User: The target is UPF0102 protein NOR51B_33 from Cellvibrionales: MRSEGNQWEIKAASFLRGHGLTIIVQNFTCPFGEIDLIGDDQGVIVFVEVRKRKRSRFGNAASSVGRAKQKKIIRSAAFYLQQHGAMADTHCRFDVIAYDVGADDPDTPKWLRSAFSANAMAHGYQTQ

The starting nanobody is: EVQLVESGGGLVQAGGSLRLSCVASGINEGLLLLAWYRQPPGNERDWVATIFSKNAFYADSVKGRFTVSRDNAKNTLYLQMNSLEPEDTATYYCWDILDEIWGQGTLVTVSS

Predicted structure:
Amino acid sequence: MRSEGNQWEIKAASFLRGHGLTIIVQNFTCPFGEIDLIGDDQGVIVFVEVRKRKRSRFGNAASSVGRAKQKKIIRSAAFYLQQHGAMADTHCRFDVIAYDVGADDPDTPKWLRSAFSANAMAHGYQTQ
Amino acid sequence: EVQLVESGGGLVQAGGSLRLSCVASGINEGLLLLAWYRQPPGNERDWVATIFSKNAFYADSVKGRFTVSRDNAKNTLYLQMNSLEPEDTATYYCWDILDEIWGQGTLVTVSS
């Protein structure tokens, strides 16, 4: 069933293709979560989170992905890579495509390349 | 349930090399965000290295001397330690970041 969120993912896929990415999978689902888009940037696997926000009186669209969501995306990415036999042989990154539906040009997103990394999860732990 | 067992620690002279292993069992599918930490005697645990897929990350103090790698067929994480210094003396731990599981540690002693 197509949802309103799915049309923003379709827009993001078209945007990324126009910038040279090959889109491998749209709307990847696994037991640990979902990944909106998976692409290939000249041998680097790119896991993409698509976000949309309406402007509000309390703030603007947030482009950052919270740690709980990052953990789900990273776990789902690991599942994808292992399922495709690529876990030891593939460089990867995590990007965000952010739309602000209240902006003057709501169809032009912000593209945050390497918006977060799996290593950030390690640095969040401190041995006390 | 995930279990991590480190091995390969021992006594080595300064300038020497050692390879540590961390064998993981009970890992969920798609899980392999692993890290090495170390705890010098009388000190807190310090991050050493992280691996995710082919992406490897290192603490500044070990960059260029240590190499982390993974063998997915054996569910094993390795730490190759070269040009060892007495300051590298510590108990080395493997950490499963996503499941928050520590191994029991392996002791490395670097003599001058």

Where do they meet?

Reply: With each chain numbered sequentially, the binder's CDR2 lies along target residues Met87 to Phe94, with binder Phe52 in a hydrophobic patch. CDR3 reaches target Lys71 and Arg75, and framework residues cover the target helix around Ala122. All structures and outcomes here are computed predictions, unverified by measurement.

User: Which way does affinity move with the binder mutations Leu31Trp + Asn55Met?

Reply: Downward from the start, the predictions say. Binder Asn55 hydrogen-bonds to target His91 and the Cys92 backbone, whereas methionine only rests against them, a plausible cost. Binder Trp31 loses leucine's faint contact with target Ala78 and Gln82.

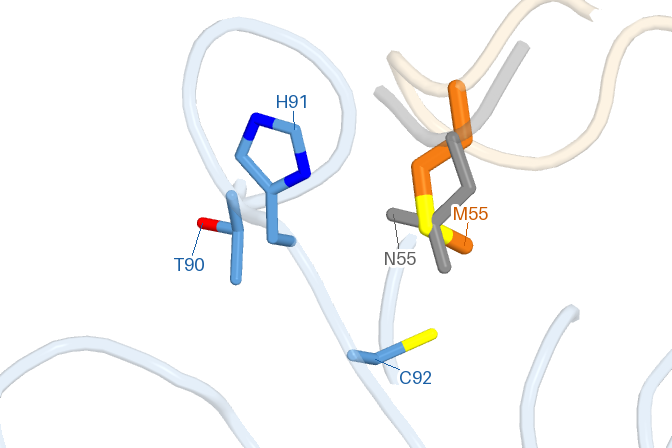
Asn55Met beside target Thr90, His91 and Cys92, with the old side chain gray, the new one orange and the target blue. In every panel, a dashed line is a polar contact in that particular model; the description keeps to bonds found in a majority of the models.

User: Briefly, Thr50Ser + Phe52Val and binding?

Reply: Predicted binding is severely impaired, and no reliable pose emerges. Binder Thr50 hydrogen-bonds to target Asn119, while binder Phe52 nestles among target Ile74, Leu81, Cys92 and Phe94. Valine may be too short for that patch.

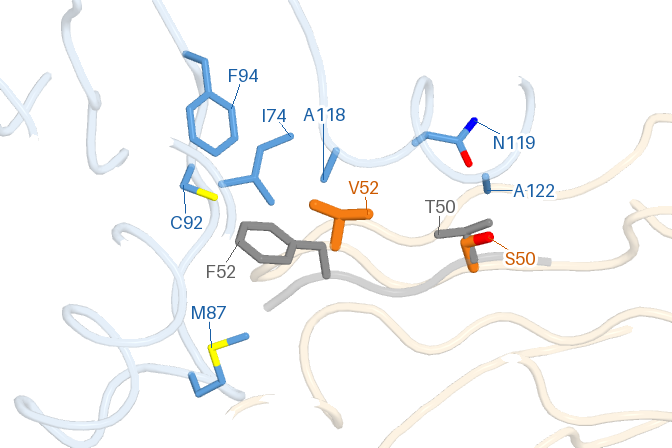
Phe52Val and Thr50Ser overlaid on the earlier pose, near target Ile74, Phe94 and Asn119.

User: Could Glu29Tyr + Lys54Gln strengthen binding?

Reply: No, it is expected to weaken it. Binder Tyr29 gains packing against target Phe32 and Phe79, but Gln54 gives up the backbone hydrogen bond to target Thr90. Binder Thr50 also loses target Asn119.

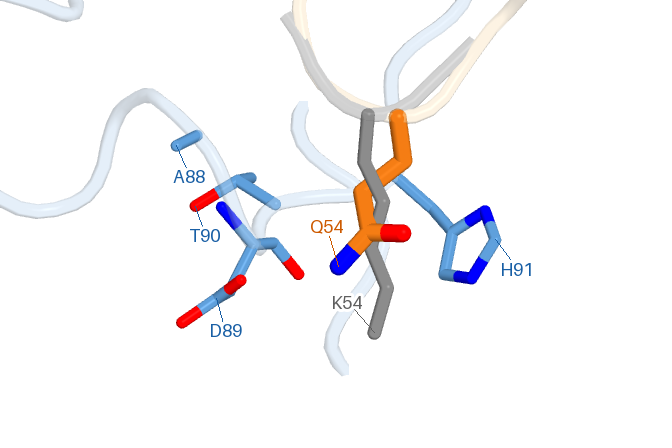
Lys54Gln along the target loop from Ala88 to His91.

User: Where does Lys54Ala + Asp99Arg land relative to the start?

Reply: Above it in the predictions, making it the current lead. The pose shifts, and binder Ala54 keeps its backbone bond to target Thr90 while adding one to Ala88. Binder position 99 trades a salt bridge with target Arg75 for a hydrogen bond to Gln82. Either mutation could be responsible.

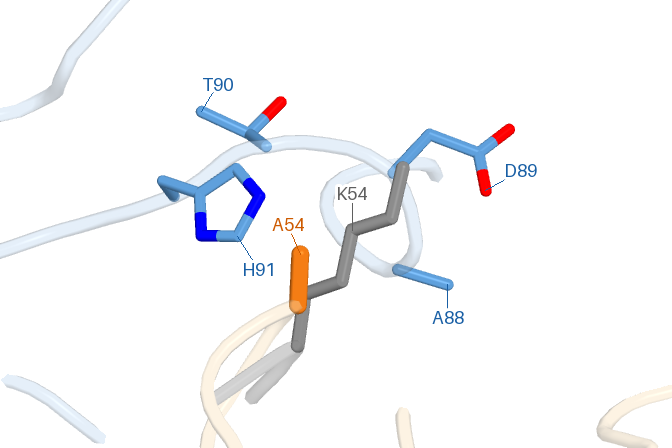
Lys54Ala beside target Ala88, Asp89, Thr90 and His91.

User: From that lead, which way does Leu31Asn + Trp95Tyr move affinity?

Reply: Sharply downward, as modelled. Binder Leu31 lies against target Leu81 and Ala88, while asparagine only grazes Gln82. Binder Trp95 covers target Met121 and Tyr125, while tyrosine hardly reaches the latter. Both mutations seem to sacrifice hydrophobic contact.

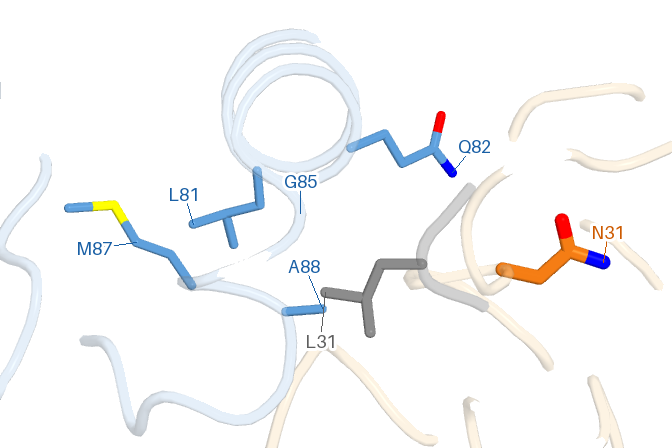
Leu31Asn near target Leu81, Gln82 and Ala88.

User: What does Ser53Gln + Leu98Phe do to binding?

Reply: It greatly impairs predicted binding, leaving the pose uncertain. In the lead, binder Ser53 bonds to the target backbone at Met87 and Thr90, and binder Leu98 fits against target Phe32, Ala78 and Phe79. The larger replacements may crowd these sites.

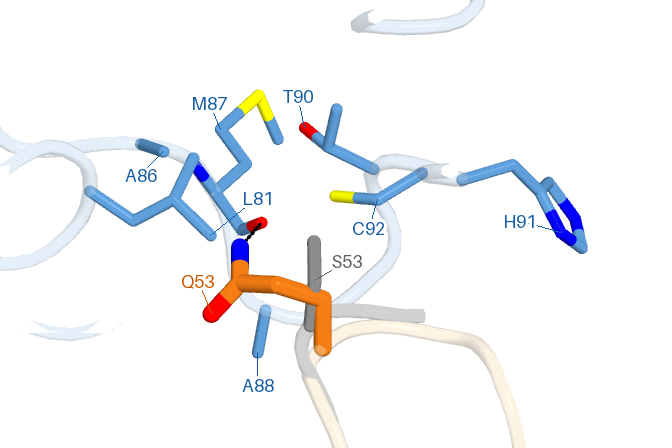
Ser53Gln near target Leu81, Met87 and Thr90.

User: Could Phe52Ile + Glu100Asp boost binding?

Reply: No, a large drop is predicted. Binder Ile52 only skims the patch that phenylalanine fills, perhaps because it branches close to the backbone. The shorter Asp100 loses glutamate's contact with target Arg75.

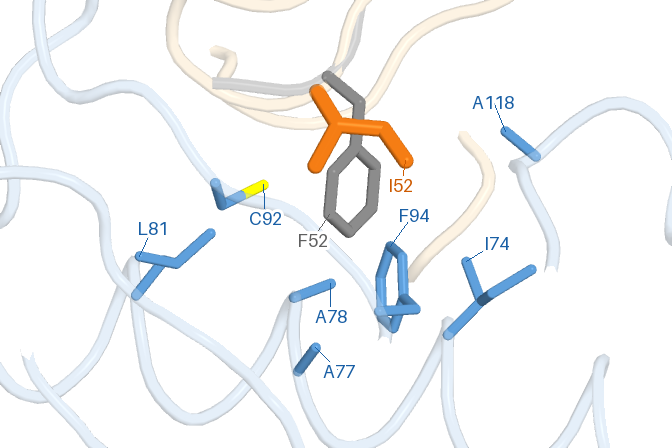
Phe52Ile among target Ile74, Leu81, Cys92 and Phe94.

User: Where does Ala54Tyr + Leu98Pro land against the current lead?

Reply: Far below it, by prediction, in a shifted pose. Binder Tyr54 bonds to the backbone of target Asp89 but loses alanine's backbone pairing with Ala88 and Thr90. Binder Pro98, which has no amide hydrogen, loses the backbone bond to target Arg75 and the packing against target Phe32 and Phe79.

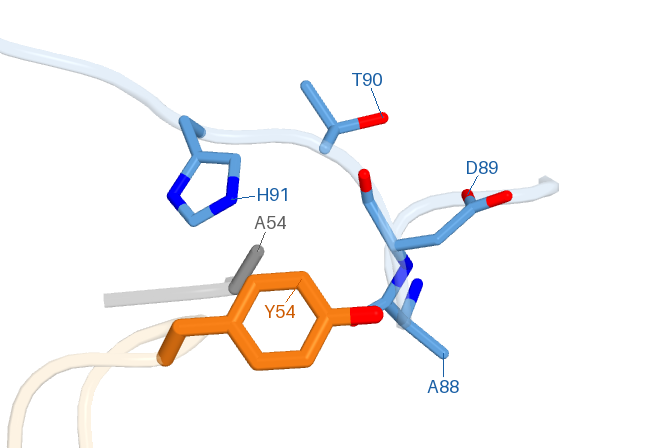
Ala54Tyr along target Ala88 to His91.

User: Briefly, Leu33Tyr + Phe52Asn and binding?

Reply: Modelled binding suffers badly, with no dependable pose. Binder Leu33 sits against target Ala78 and Leu81, where tyrosine may be too bulky. Polar Asn52 probably suits the hydrophobic patch poorly.

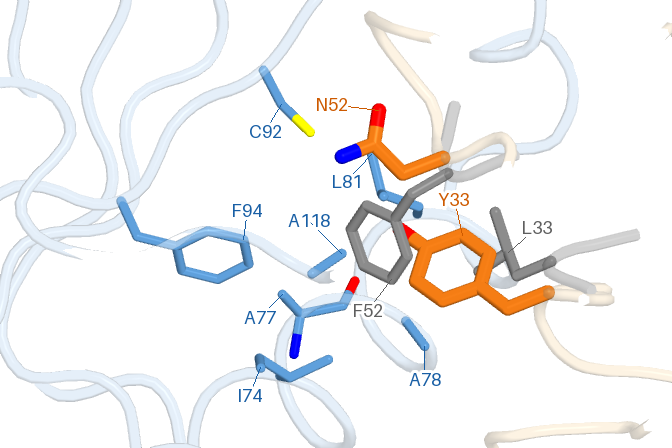
Phe52Asn and Leu33Tyr overlaid on the earlier pose, near target Ala78, Leu81 and Phe94.

User: Could Leu32Val + Phe52Leu tighten binding?

Reply: Yes, it is predicted to, and this variant becomes the current lead. Binder Leu32 has no stable contact, but valine meets target Ala78, Leu81 and Gln82. Binder Leu52 covers less than phenylalanine yet keeps target Ala78, Cys92, Phe94 and Ala118. Binder Arg70 also gains a salt bridge to target Asp89. The two mutations' contributions cannot be separated.

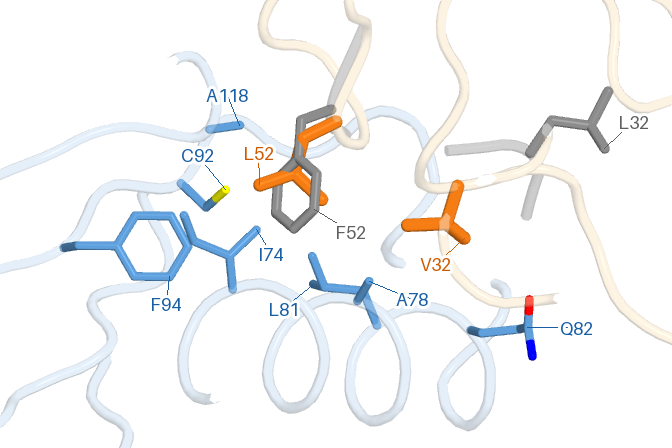
Phe52Leu and Leu32Val with target Ala78, Leu81, Gln82 and Phe94.

User: Which way does affinity go with Leu33Arg + Asn55Arg?

Reply: Steeply downward in the predictions, with no trustworthy pose. Long, charged side chains replace binder Leu33, against target Ala78, and binder Asn55, bonded to target His91 and Cys92. These sites may lack room for them.

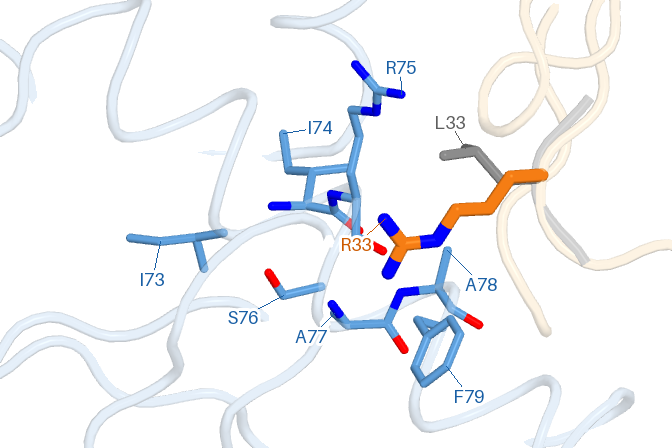
Leu33Arg overlaid on the earlier pose, beside target Ile73 to Phe79.

User: Where does Val32Leu + Ser53Leu land?

Reply: Far below the current lead, as computed. The pose shifts, and restoring binder Leu32 removes valine's packing. Binder Leu53 touches target Leu81, Ala88 and Thr90, but has no hydroxyl to make serine's hydrogen bond to the Thr90 backbone.

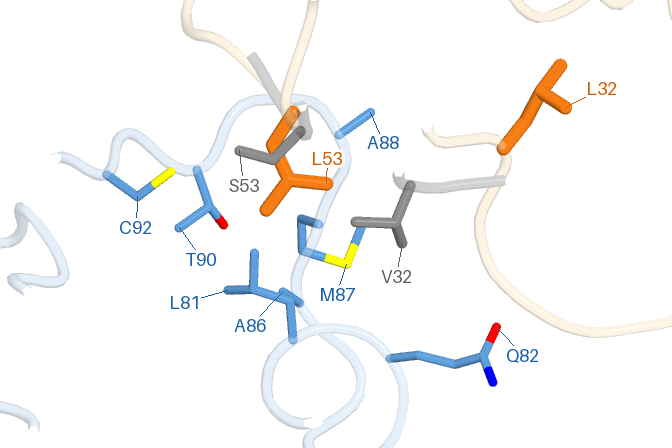
Ser53Leu and Val32Leu near target Leu81, Gln82, Ala88 and Thr90.

User: What does Gly30Asn + Phe57Glu do to binding?

Reply: It has about no predicted effect, so the lead stays. Binder Asn30 reaches target Ala88, where glycine only brushes Gln82. Binder position 57 swaps packing against target Ser117 and Ala118 for a hydrogen bond to Ser117 and contact with Asn119. Binder Asn55 loses its bond to target His91, so gains and losses may cancel.

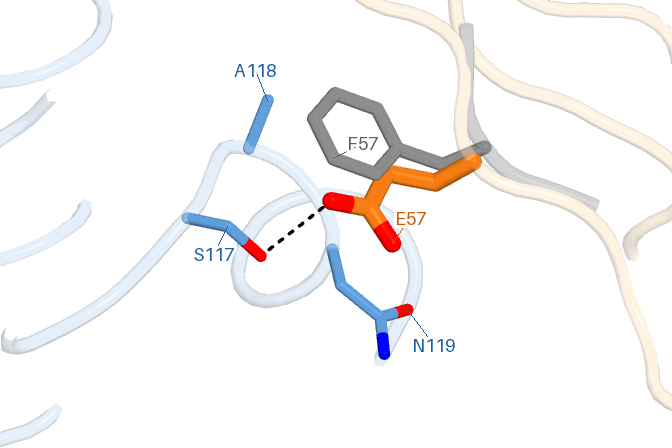
Phe57Glu beside target Ser117, Ala118 and Asn119.

User: Could Asn55Met + Phe57Met improve binding?

Reply: No, weaker binding is expected. Binder Met55 touches target Cys92 but forfeits asparagine's hydrogen bonds, while Met57 exchanges target Ser117 for Asn119. Both Met55 variants fall behind, suggesting that those bonds matter.

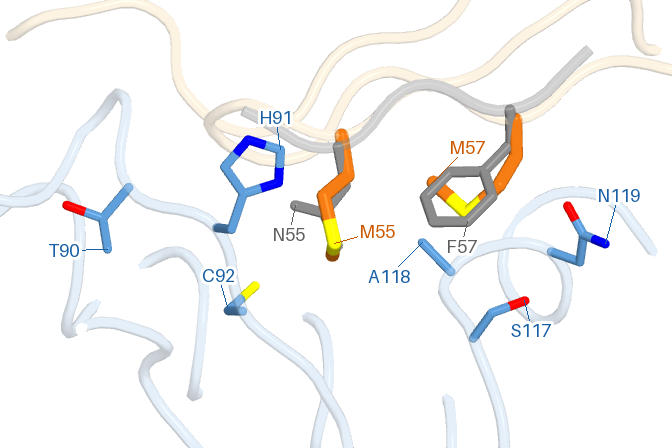
Phe57Met and Asn55Met with target His91, Cys92, Ala118 and Asn119.

User: Which way does Ser53Gly + Glu100Leu move affinity?

Reply: Far downward, as modelled. Glycine removes the binder hydroxyl that bonds to target Thr90, and leucine removes the charge that pairs with target Arg75. Both new residues make only glancing contact.

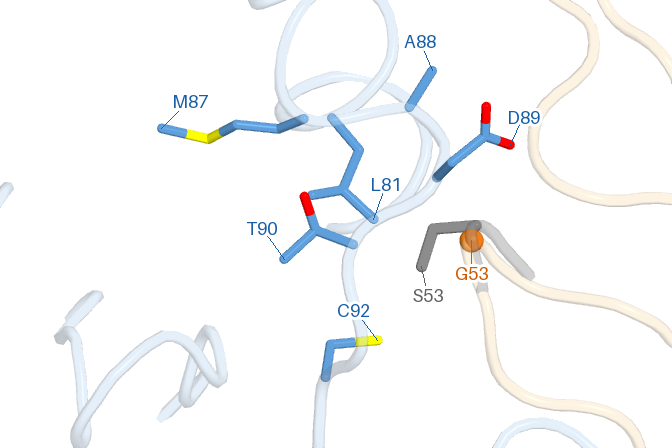
Ser53Gly near target Ala88, Asp89 and Thr90.

User: Where does Gly30Trp + Phe57Arg land?

Reply: Below the current lead in the predictions. Binder Trp30 adds packing against target Gly85 and Ala88, and binder Arg57 keeps target Ser117 while exchanging Ala118 for Asn119. These contacts do not clearly explain the decline.

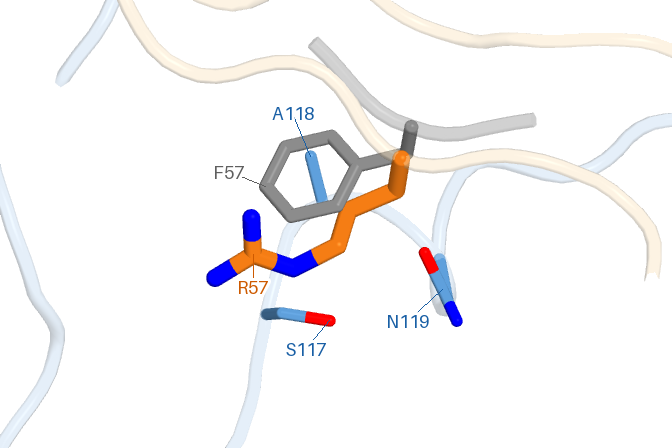
Phe57Arg beside target Ser117, Ala118 and Asn119.

User: Briefly, Ser53Gly + Leu98Ala and binding?

Reply: Predicted binding is much weaker. Binder Gly53 again loses the bond to target Thr90. Binder Ala98 makes a backbone bond to target Arg75, but appears too short to replace leucine against target Phe32, Ala78 and Phe79.

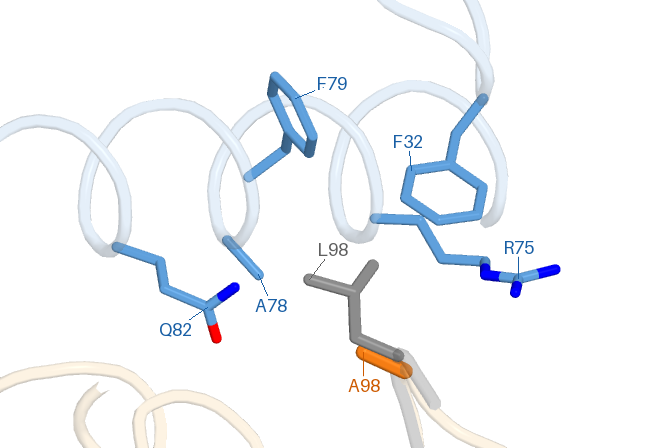
Leu98Ala with target Phe32, Arg75, Ala78 and Phe79.

User: Which design comes out best overall?

Reply: The one carrying Leu32Val + Phe52Leu + Lys54Ala + Asp99Arg, which has a confidently modelled interface and is predicted to bind far better than the start: EVQLVESGGGLVQAGGSLRLSCVASGINEGLVLLAWYRQPPGNERDWVATILSANAFYADSVKGRFTVSRDNAKNTLYLQMNSLEPEDTATYYCWDILREIWGQGTLVTVSS

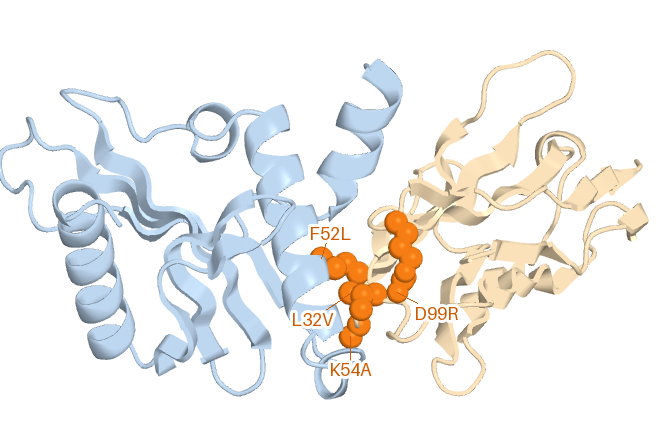
The final complex, with the target pale blue, the binder pale orange and the mutated side chains as orange spheres.

User: What does this target want from a binder?

Reply: The predictions favor well-fitted hydrophobic side chains around target Ala78: binder Val32 and Leu33, Leu52 toward target Phe94, and Leu98 toward target Phe79. Phenylalanine also serves at binder position 52.

Along target Thr90 to Cys92, they favor small hydrogen-bonding residues, binder Ser53 and Asn55, with Ala54 pairing through its backbone. Around these, binder Arg99 bonds to target Gln82, while binder Glu100 and Arg70 form salt bridges with target Arg75 and Asp89, respectively.

Because the mutations come in pairs, lessons about single positions are inferences. In the binder, position 57 seems able to take glutamate, but the predictions disfavor valine, isoleucine or asparagine at 52, bulky residues at 33, and replacing Ser53, Asn55, Leu98 or Glu100.